The target was an archaeal acyl-CoA thioesterase.

Target sequence: MFSSTTEQRVYYADTDHGGVAYYASYLRRFEVGRTELLRELGIEQGELDREGILLPVVEVKCEYKSPALYNDIILIETSIMKIGNKSITFSYGILRKEGRKLLAQGHTVNVFAKGTSSTEIPPDIRKKLEKS

Starting minibinder sequence: GDISYTVTAKFKGGKLYVEVEFGDKTVEVEVDSNSKDAKKELLEKLRPELGKYPDLDRILEQVAEELEAVDWDDYEEDSD

Co-folded model of the target and the binder:
Amino acid sequence: MFSSTTEQRVYYADTDHGGVAYYASYLRRFEVGRTELLRELGIEQGELDREGILLPVVEVKCEYKSPALYNDIILIETSIMKIGNKSITFSYGILRKEGRKLLAQGHTVNVFAKGTSSTEIPPDIRKKLEKS
Amino acid sequence: GDISYTVTAKFKGGKLYVEVEFGDKTVEVEVDSNSKDAKKELLEKLRPELGKYPDLDRILEQVAEELEAVDWDDYEEDSD
């Protein structure tokens, strides 16, 4: 199973207005993870944009286990859990790099959309996804 | 140890359907995504159902902000 790992530092600006201990924006981190996973599979955001294809979220699940702390290095591990006719389900894990403590995990369901309608996954994109 | 909770959210028909699992309790709420106060509405609906656990208000505030920031859209997987 193909997975992607992205490393990020939690900066003070990532906290809410000077909080001492703070939950990171985990759903935003999920977006980072799926964007980088798709890039690694050869599916670039610029190509999707030029074709008028969007990948909106219709479902999120997030288990909040522990907050990320200022100056943590976190790992965003992303994989594809399911490829449907019009949708992808991504799976995510967010870990503190030191000790690999699981901070959050979950999934999103993203739908391929063009204009105001959902669309089936284009065949060339499906081929790239199925290599995962 | 750390307190964990699970949020599941689905967007359909201009509304956000949110389920929160905390301990053995599951709470479901529905929020109109067109409301400028969707975050406030979510918090007001969840707080009475979940009680007053340590840090729960801060946790719910964080979750509400995160859900508000997601680029939801009104598409269905199965049909046009």
């Amino acid at each position: 199973m193909f997975s992607s790992t992205t490393e990020q530092r939690v900066y003070y600006a990532d906290t809410d207005h000077g909080g001492v201990a703070y939950y990171a924006s985990y759903l935003r981190r999920f977006e980072v993870g799926r964007t980088e996973l798709l890039r690694e599979l050869g599916i670039e955001q610029g190509e999707l944009d030029r074709e008028g294809i969007l990948l909106p979220v219709v479902e999120v699940k997030c288990e909040y286990k522990s907050p990320a702390l200022y100056n943590d290095i976190i790992l965003i591990e992303t994989s594809i859990m399911k490829i449907g006719n019009k949708s992808i389900t991504f799976s995510y894990g967010i870990l503190r790099k030191e000790g690999r403590k699981l901070l959050a995990q979950g999934h999103t369901v993203n739908v391929f959309a063009k204009g105001t309608s959902s669309t089936e996954i284009p065949p060339d994109i499906r081929k790239k996804l199925e290599k995962s | 140890g750390d307190i964990s909770y699970t949020v599941t959210a689905k967007f359909k028909g201009g509304k956000l359907y949110v389920e929160v699992e905390f301990g053995d309790k599951t709470v479901e709420v529905e929020v109109d995504s067109n409301s400028k106060d969707a975050k406030k509405e979510l918090l007001e609906k969840l707080r009475p159902e979940l009680g007053k656990y340590p840090d729960l208000d801060r946790i719910l505030e964080q979750v509400a902000e995160e859900l508000e920031a997601v680029d939801w859209d009104d598409y269905e997987e199965d049909s046009d």

All structures, and all judgments of whether a replacement raised, lowered or preserved binding, were computed rather than measured.

In the E65L + S79Y variant of round 1, predicted recognition of the target was better. Binder position 79, in the C-terminal loop, had no lasting contact as serine, whereas the tyrosine lay against target V58, K86, S87 and V111. Position 65, in helix 2, engaged the target in neither form. The ring plausibly helped by covering nonpolar surface beyond the reach of serine, although the replacements were not tested separately. Both were carried forward in the running best.

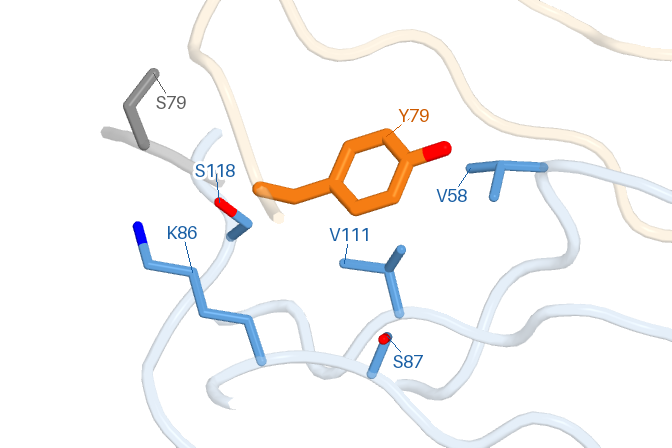
S79Y with the old binder laid onto the new pose, showing the old side chain in gray, the new one in orange and target V58, K86, S87, V111 and S118 in blue. These views use one predicted model apiece and draw its polar contacts as dashes; some don't hold up in repeat predictions, and the text doesn't count them.

Round 2 set the E66Q variant against the running best, and the variant was predicted to bind more weakly. From helix 2, binder E66 had hydrogen-bonded to the backbone of target Y26 and L27 and to target Y64. Glutamine rested against target A24 and L27 but made none of these bonds. A carboxylate is well suited to backbone NH groups, and the neutral amide apparently gave up that fit with too little in return. E66 was retained.

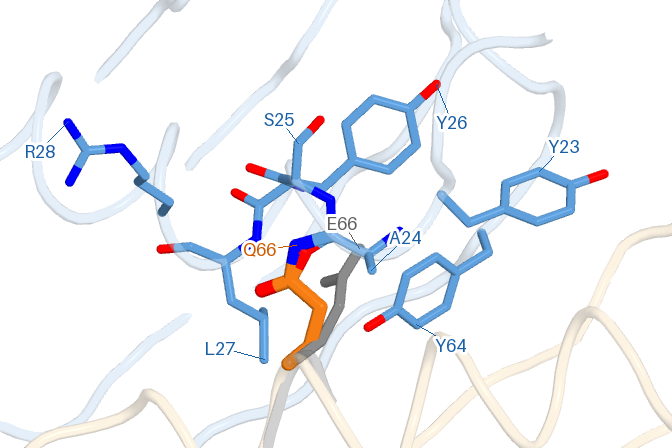
E66Q beside target residues Y23 to R28 and Y64.

Following E76D + D78G in round 3, the modelled complex was about equally stable. Both positions lay in the binder's C-terminal loop, and residue 76 had no persistent contact before or after. Binder D78 had only grazed target K86, while G78 formed a backbone hydrogen bond to target S118, and binder D80 gained one to the backbone of target K86. These bonds brought no evident net benefit, and the pair was not kept.

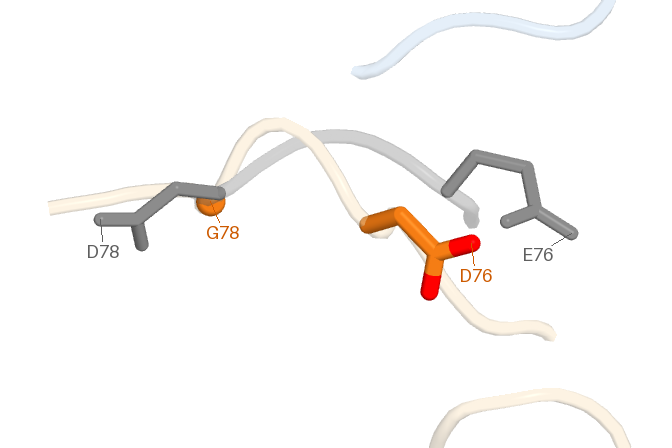
E76D + D78G, with no target residue near enough to be drawn.

With D2Y + I3V in round 4, the binder was expected to bind about as tightly. In the N-terminal loop, D2 had made a hydrogen bond to target S66 and a salt bridge with target K101, and had touched target P67. Tyrosine kept only the proline contact, while binder V3 lost the marginal contacts of I3 with target Y64 and K65. The polar bonds may have been worth little because water competes for them. The running best was unchanged.

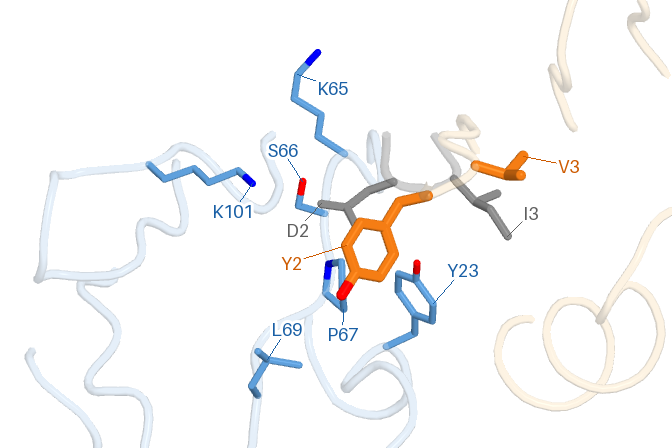
D2Y + I3V near target Y23, K65, S66, P67, L69 and K101.

The main finding for E66M, in round 5, was that it left the predicted interaction essentially unaltered. Methionine could not reproduce the glutamate's hydrogen bonds, but it settled against target L27, V60 and Y64. Comparison with E66Q suggested that this site could be satisfied either by a hydrogen-bonding carboxylate or by a flexible hydrophobic side chain, with glutamine doing neither job well. E66 stayed in place.

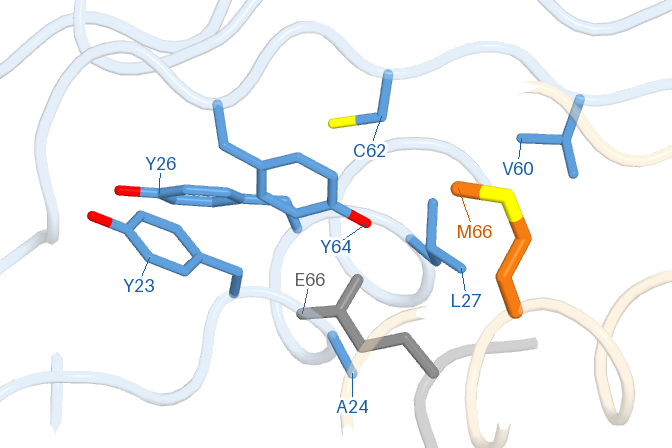
E66M among target Y23, A24, Y26, L27, V60, C62 and Y64.

Judged against the running best, A69E + D71E in round 6 conferred no clear change in predicted binding. Binder residue 69, in helix 2, formed no stable contact in either version. Loop residue 71 kept its main-chain hydrogen bond with target V57, a bond that does not involve the side chain. Binder Y75 lost contact with target A113, T116 and S117 at no apparent net cost. Neither replacement was adopted.

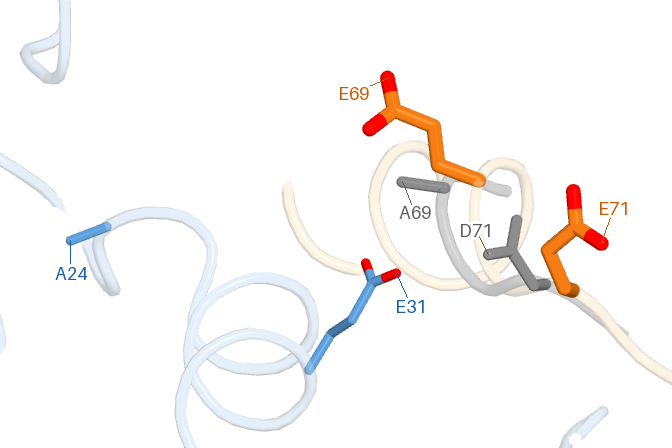
A69E + D71E with target A24 and E31.

In the Y5F + A9R variant of round 7, computed recognition of the target was poorer. Both positions belonged to binder strand 1, which paired with a target strand, and both kept their backbone bonds, to target Y64 and V60 respectively. F5 added contact with target Y23 and R9 with target V60, but binder S4 lost its bond to the target Y64 backbone and binder W72 lost touch with target V57. A long, charged arginine may have crowded this nonpolar patch, though this round alone could not assign the cause. The variant was discarded.

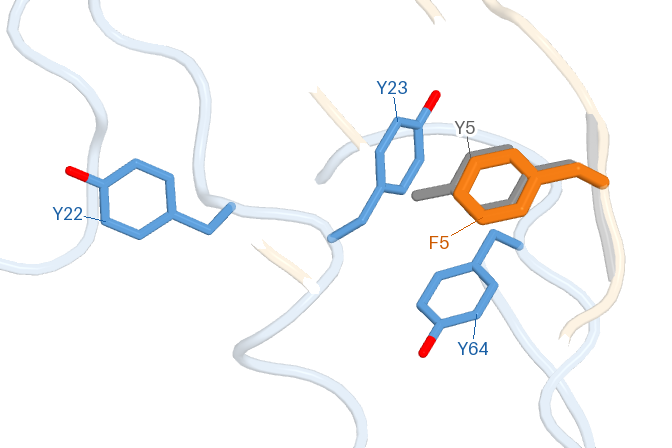
Y5F beside target Y22, Y23 and Y64.

When the L67E + Y75E variant was compared with the running best in round 8, its modelled binding was weaker. Binder Y75, in the C-terminal loop, had covered target P56, A113, T116 and S117, whereas E75 held no contact. In helix 2, L67 had brushed target L27, and E67 lay against target V57. Losing the ring and placing a charge beside a valine were both plausible costs, and they could not be separated. Neither replacement was carried forward.

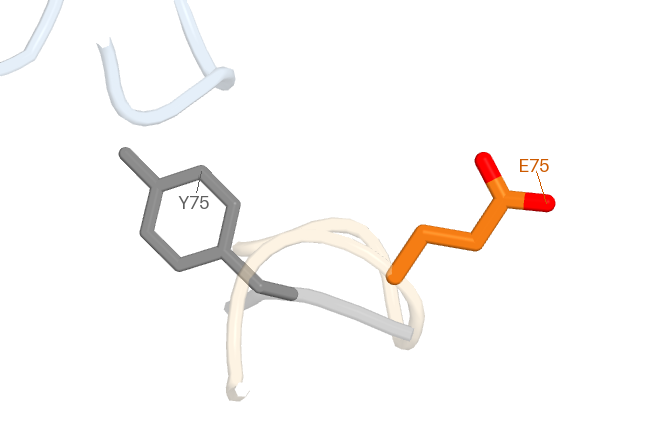
Y75E with the old binder laid onto the new pose and no target residue within drawing distance.

Following D2H in round 9, the complex was predicted to be about as stable as before. Like tyrosine at this binder position, histidine touched target P67 but gave up the hydrogen bond to target S66 and the salt bridge with target K101. As a single replacement, it indicated more directly that those bonds were dispensable. The running best kept D2.

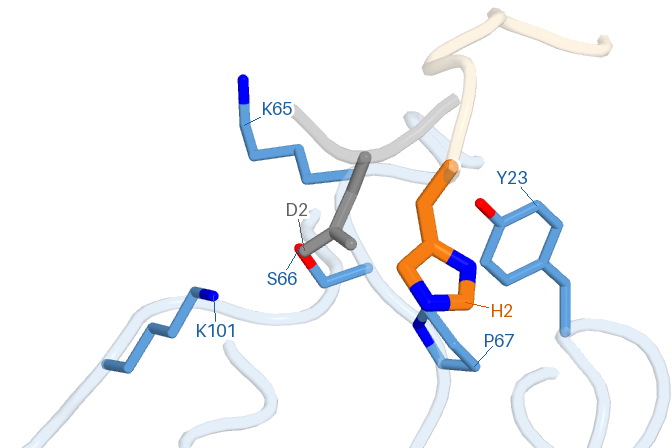
D2H near target Y23, K65, S66, P67 and K101.

With Q62L + Y75F in round 10, the binder was expected to hold the target about as tightly. Binder residue 62, in helix 2, stayed at the fringe, where leucine only skimmed target Y22. F75 preserved contact with target P56, A113 and S117, lost T116, and reached V58, V111 and S118. Together with round 8, this suggested that the ring at binder position 75 mattered more than its hydroxyl. The pair was not adopted.

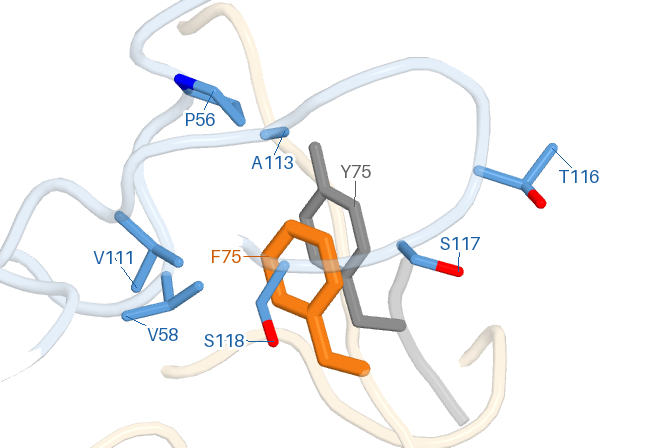
Y75F against target P56, V58, V111, A113, T116, S117 and S118.

The point to note about Y79W, in round 11, was that it left the computed interaction much as it was. The binder's tryptophan occupied the same patch of target V58, K86, S87 and V111 and extended to V109. The site thus appeared to accept either aromatic residue, perhaps because tyrosine already covered most of the useful surface. Y79 was retained.

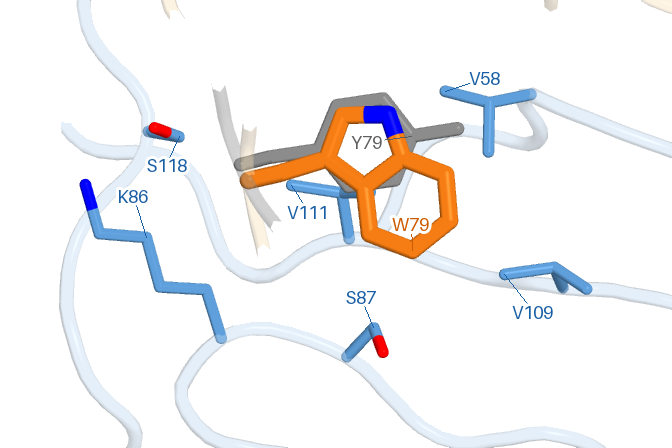
Y79W against target V58, K86, S87, V109, V111 and S118.

Relative to the running best, R58Q in round 12 conferred no appreciable change in modelled binding. In binder helix 2, arginine had made only glancing contact with target Y23, and glutamine leaned on the neighbouring Y22 instead. The positive charge seemed unnecessary at this peripheral position. The replacement was not kept.

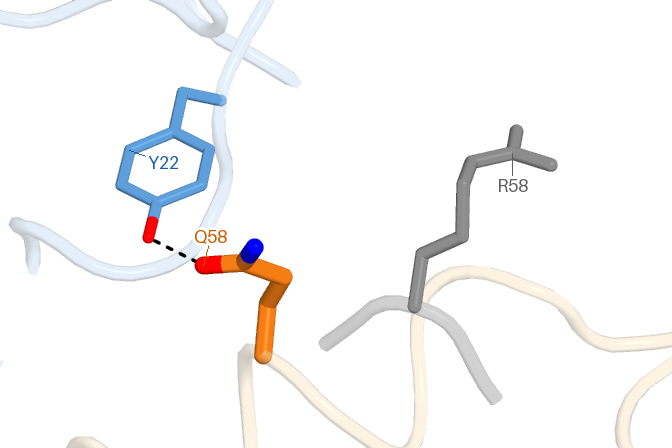
R58Q beside target Y22, with the old binder laid onto the new pose.

In the E61Q variant of round 13, predicted recognition of the target was intact. Neither side chain at this helix 2 position made sustained contact with the target. The same exchange of acid for amide had been costly at binder position 66, presumably because the carboxylate there had partners to lose. The running best stood.

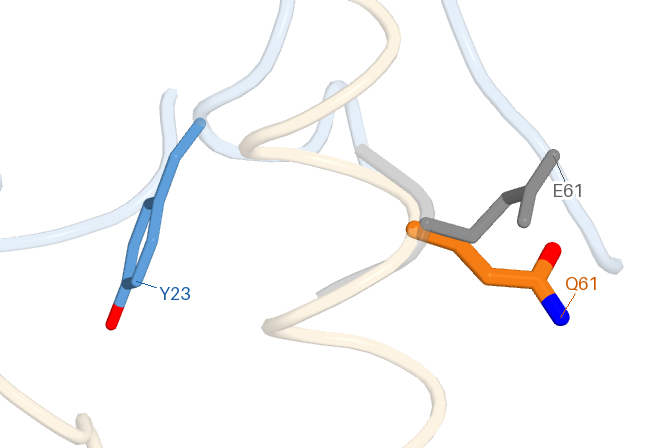
E61Q with target Y23.

Round 14 compared the K10E variant with the running best, and the two were predicted to bind about equally. Binder K10, in strand 1, had lain alongside target E59, whereas glutamate only grazed target V58 and E59. Reversing a charge next to an acidic residue can be costly, but the lysine had formed no steady salt bridge, which may explain the tolerance. K10 was retained.

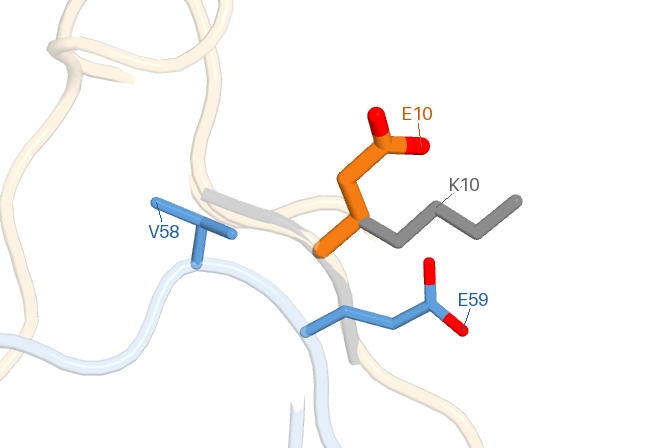
K10E opposite target V58 and E59.

Following D2L in round 15, the computed stability of the complex was about the same. Leucine kept contact with target P67 and lost the links to target S66 and K101. Aspartate, tyrosine, histidine and leucine had therefore all performed similarly at binder position 2, implying little preference for any one chemistry. The replacement was not carried forward.

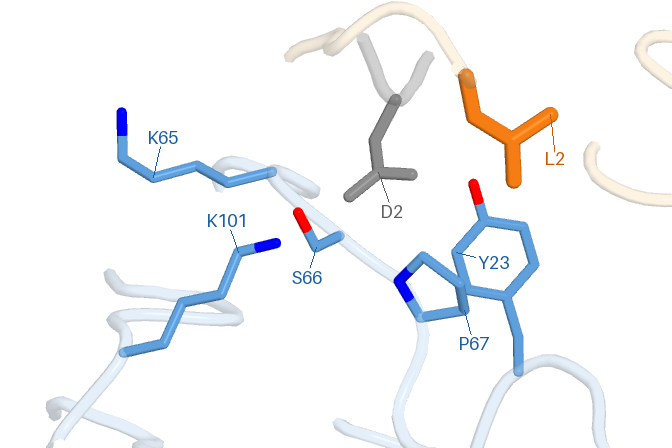
D2L near target Y23, K65, S66, P67 and K101.

With I3Q + V7G in round 16, the binder was expected to bind less tightly. Loop residue 3 remained marginal to the interface. In strand 1, G7 preserved the backbone pairing with target C62 but lost the valine's contact with target Y64, and binder D2 came away from target S66 and P67. Glycine offers no side chain and tends to destabilize strands, making V7G the likelier cause, although it was not tested alone. The variant was set aside.

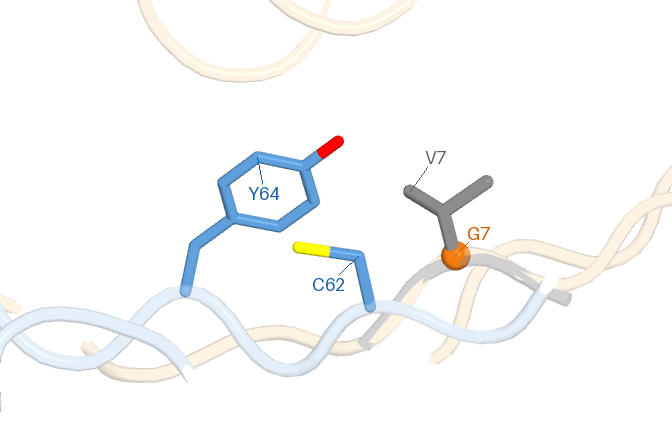
V7G opposite target C62 and Y64.

The main finding for Y5R + L65F, in round 17, was that it weakened the predicted interaction. Binder R5 kept the backbone bond to target Y64, touched both Y23 and Y64 of the target, and hydrogen-bonded to Y23. Binder residue 65 remained out of contact. Elsewhere, binder S4 lost its bond to the target Y64 backbone, and binder Y75 parted from target T116. The contacts did not clearly explain the result, though arginine may have suited the space beside the target tyrosines less well than a ring. Neither replacement was kept.

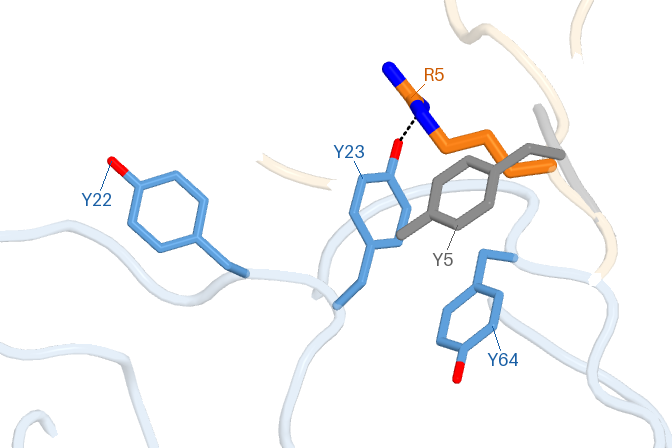
Y5R beside target Y22, Y23 and Y64.

Judged against the running best, Q62L + W72L in round 18 conferred diminished binding in the prediction. Binder W72, in the loop after helix 2, had spanned target V57, V58, E59 and V60, and leucine maintained none of these contacts. Nearby, binder Y75 withdrew from target T116 and S117, while binder L62 met target A24. Because Q62L had been tolerated alongside Y75F, loss of the broad indole ring was the more probable cause. The running best was unchanged.

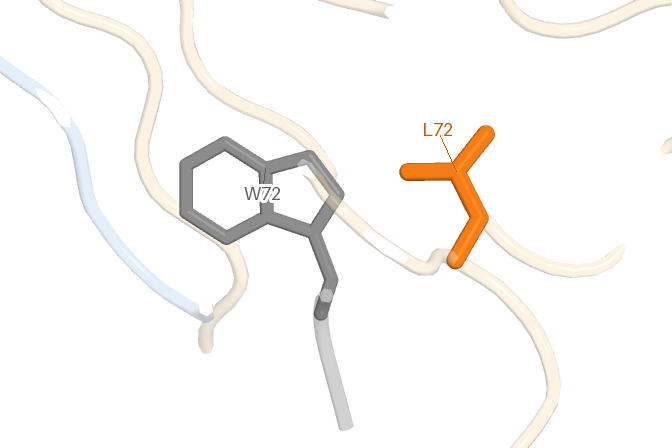
W72L with the old binder laid onto the new pose and no target residue close enough to be shown.

In the Y5F variant of round 19, predicted recognition of the target was better. Phenylalanine kept the backbone bond and side-chain contact with target Y64 and also engaged target Y23. In helix 2, binder V63 gained contact with target Y64, and binder L67 with target L27. Removing the hydroxyl may have let strand and helix settle more closely around this largely nonpolar surface. The result also pointed to A9R, alone or in combination with F5, as the liability in round 7. Y5F was carried forward.

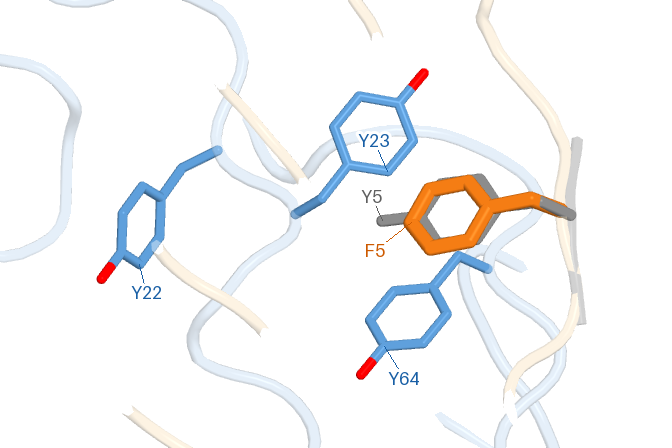
Y5F with target Y22, Y23 and Y64.

The best design overall carried Y5F + E65L + S79Y. It was predicted to bind far better than the starting design, and its interface was modelled with confidence.

Final sequence: GDISFTVTAKFKGGKLYVEVEFGDKTVEVEVDSNSKDAKKELLEKLRPELGKYPDLDRILEQVALELEAVDWDDYEEDYD

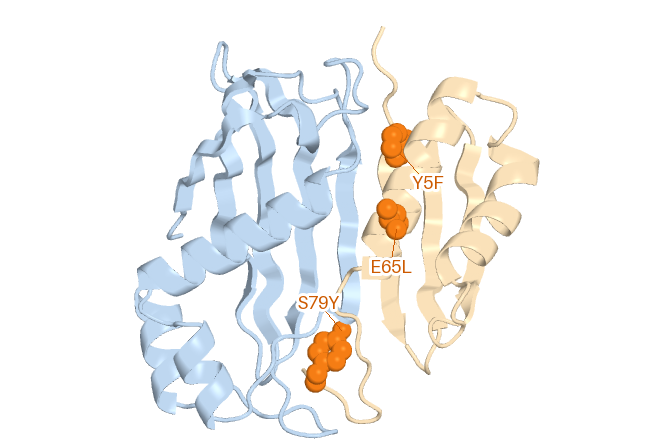
The whole final complex, with the target in pale blue, the binder in pale orange and side chains that differ from the start as orange spheres.

Overall, the predictions favored a binder that paired its strand 1 backbone, at positions 5, 7, 9 and 11, with target Y64, C62, V60 and V58, and supported that pairing with nonpolar side chains. Phenylalanine was preferred at binder position 5, against target Y23 and Y64, with valine at 7 and a small alanine at 9. Binder position 66, near target L27, was served by either a hydrogen-bonding glutamate or a hydrophobic methionine. In the C-terminal loop, the predictions favored aromatic rings: tryptophan at 72 across target V57 to V60, tyrosine or phenylalanine at 75 beside target P56 and A113, and tyrosine or tryptophan at 79 over target V58 and V111.

The predictions disfavored glutamine at binder position 66. They also argued, less directly because the replacements came in pairs, against arginine at 5 or 9, glycine at 7, leucine at 72 and glutamate at 67 or 75. Binder positions 2, 10, 58 and 61 tolerated the replacements tried, and added hydrogen bonds near the binder's C-terminus brought no evident gain. The predicted improvements coincided instead with better aromatic contact on the target's nonpolar patches.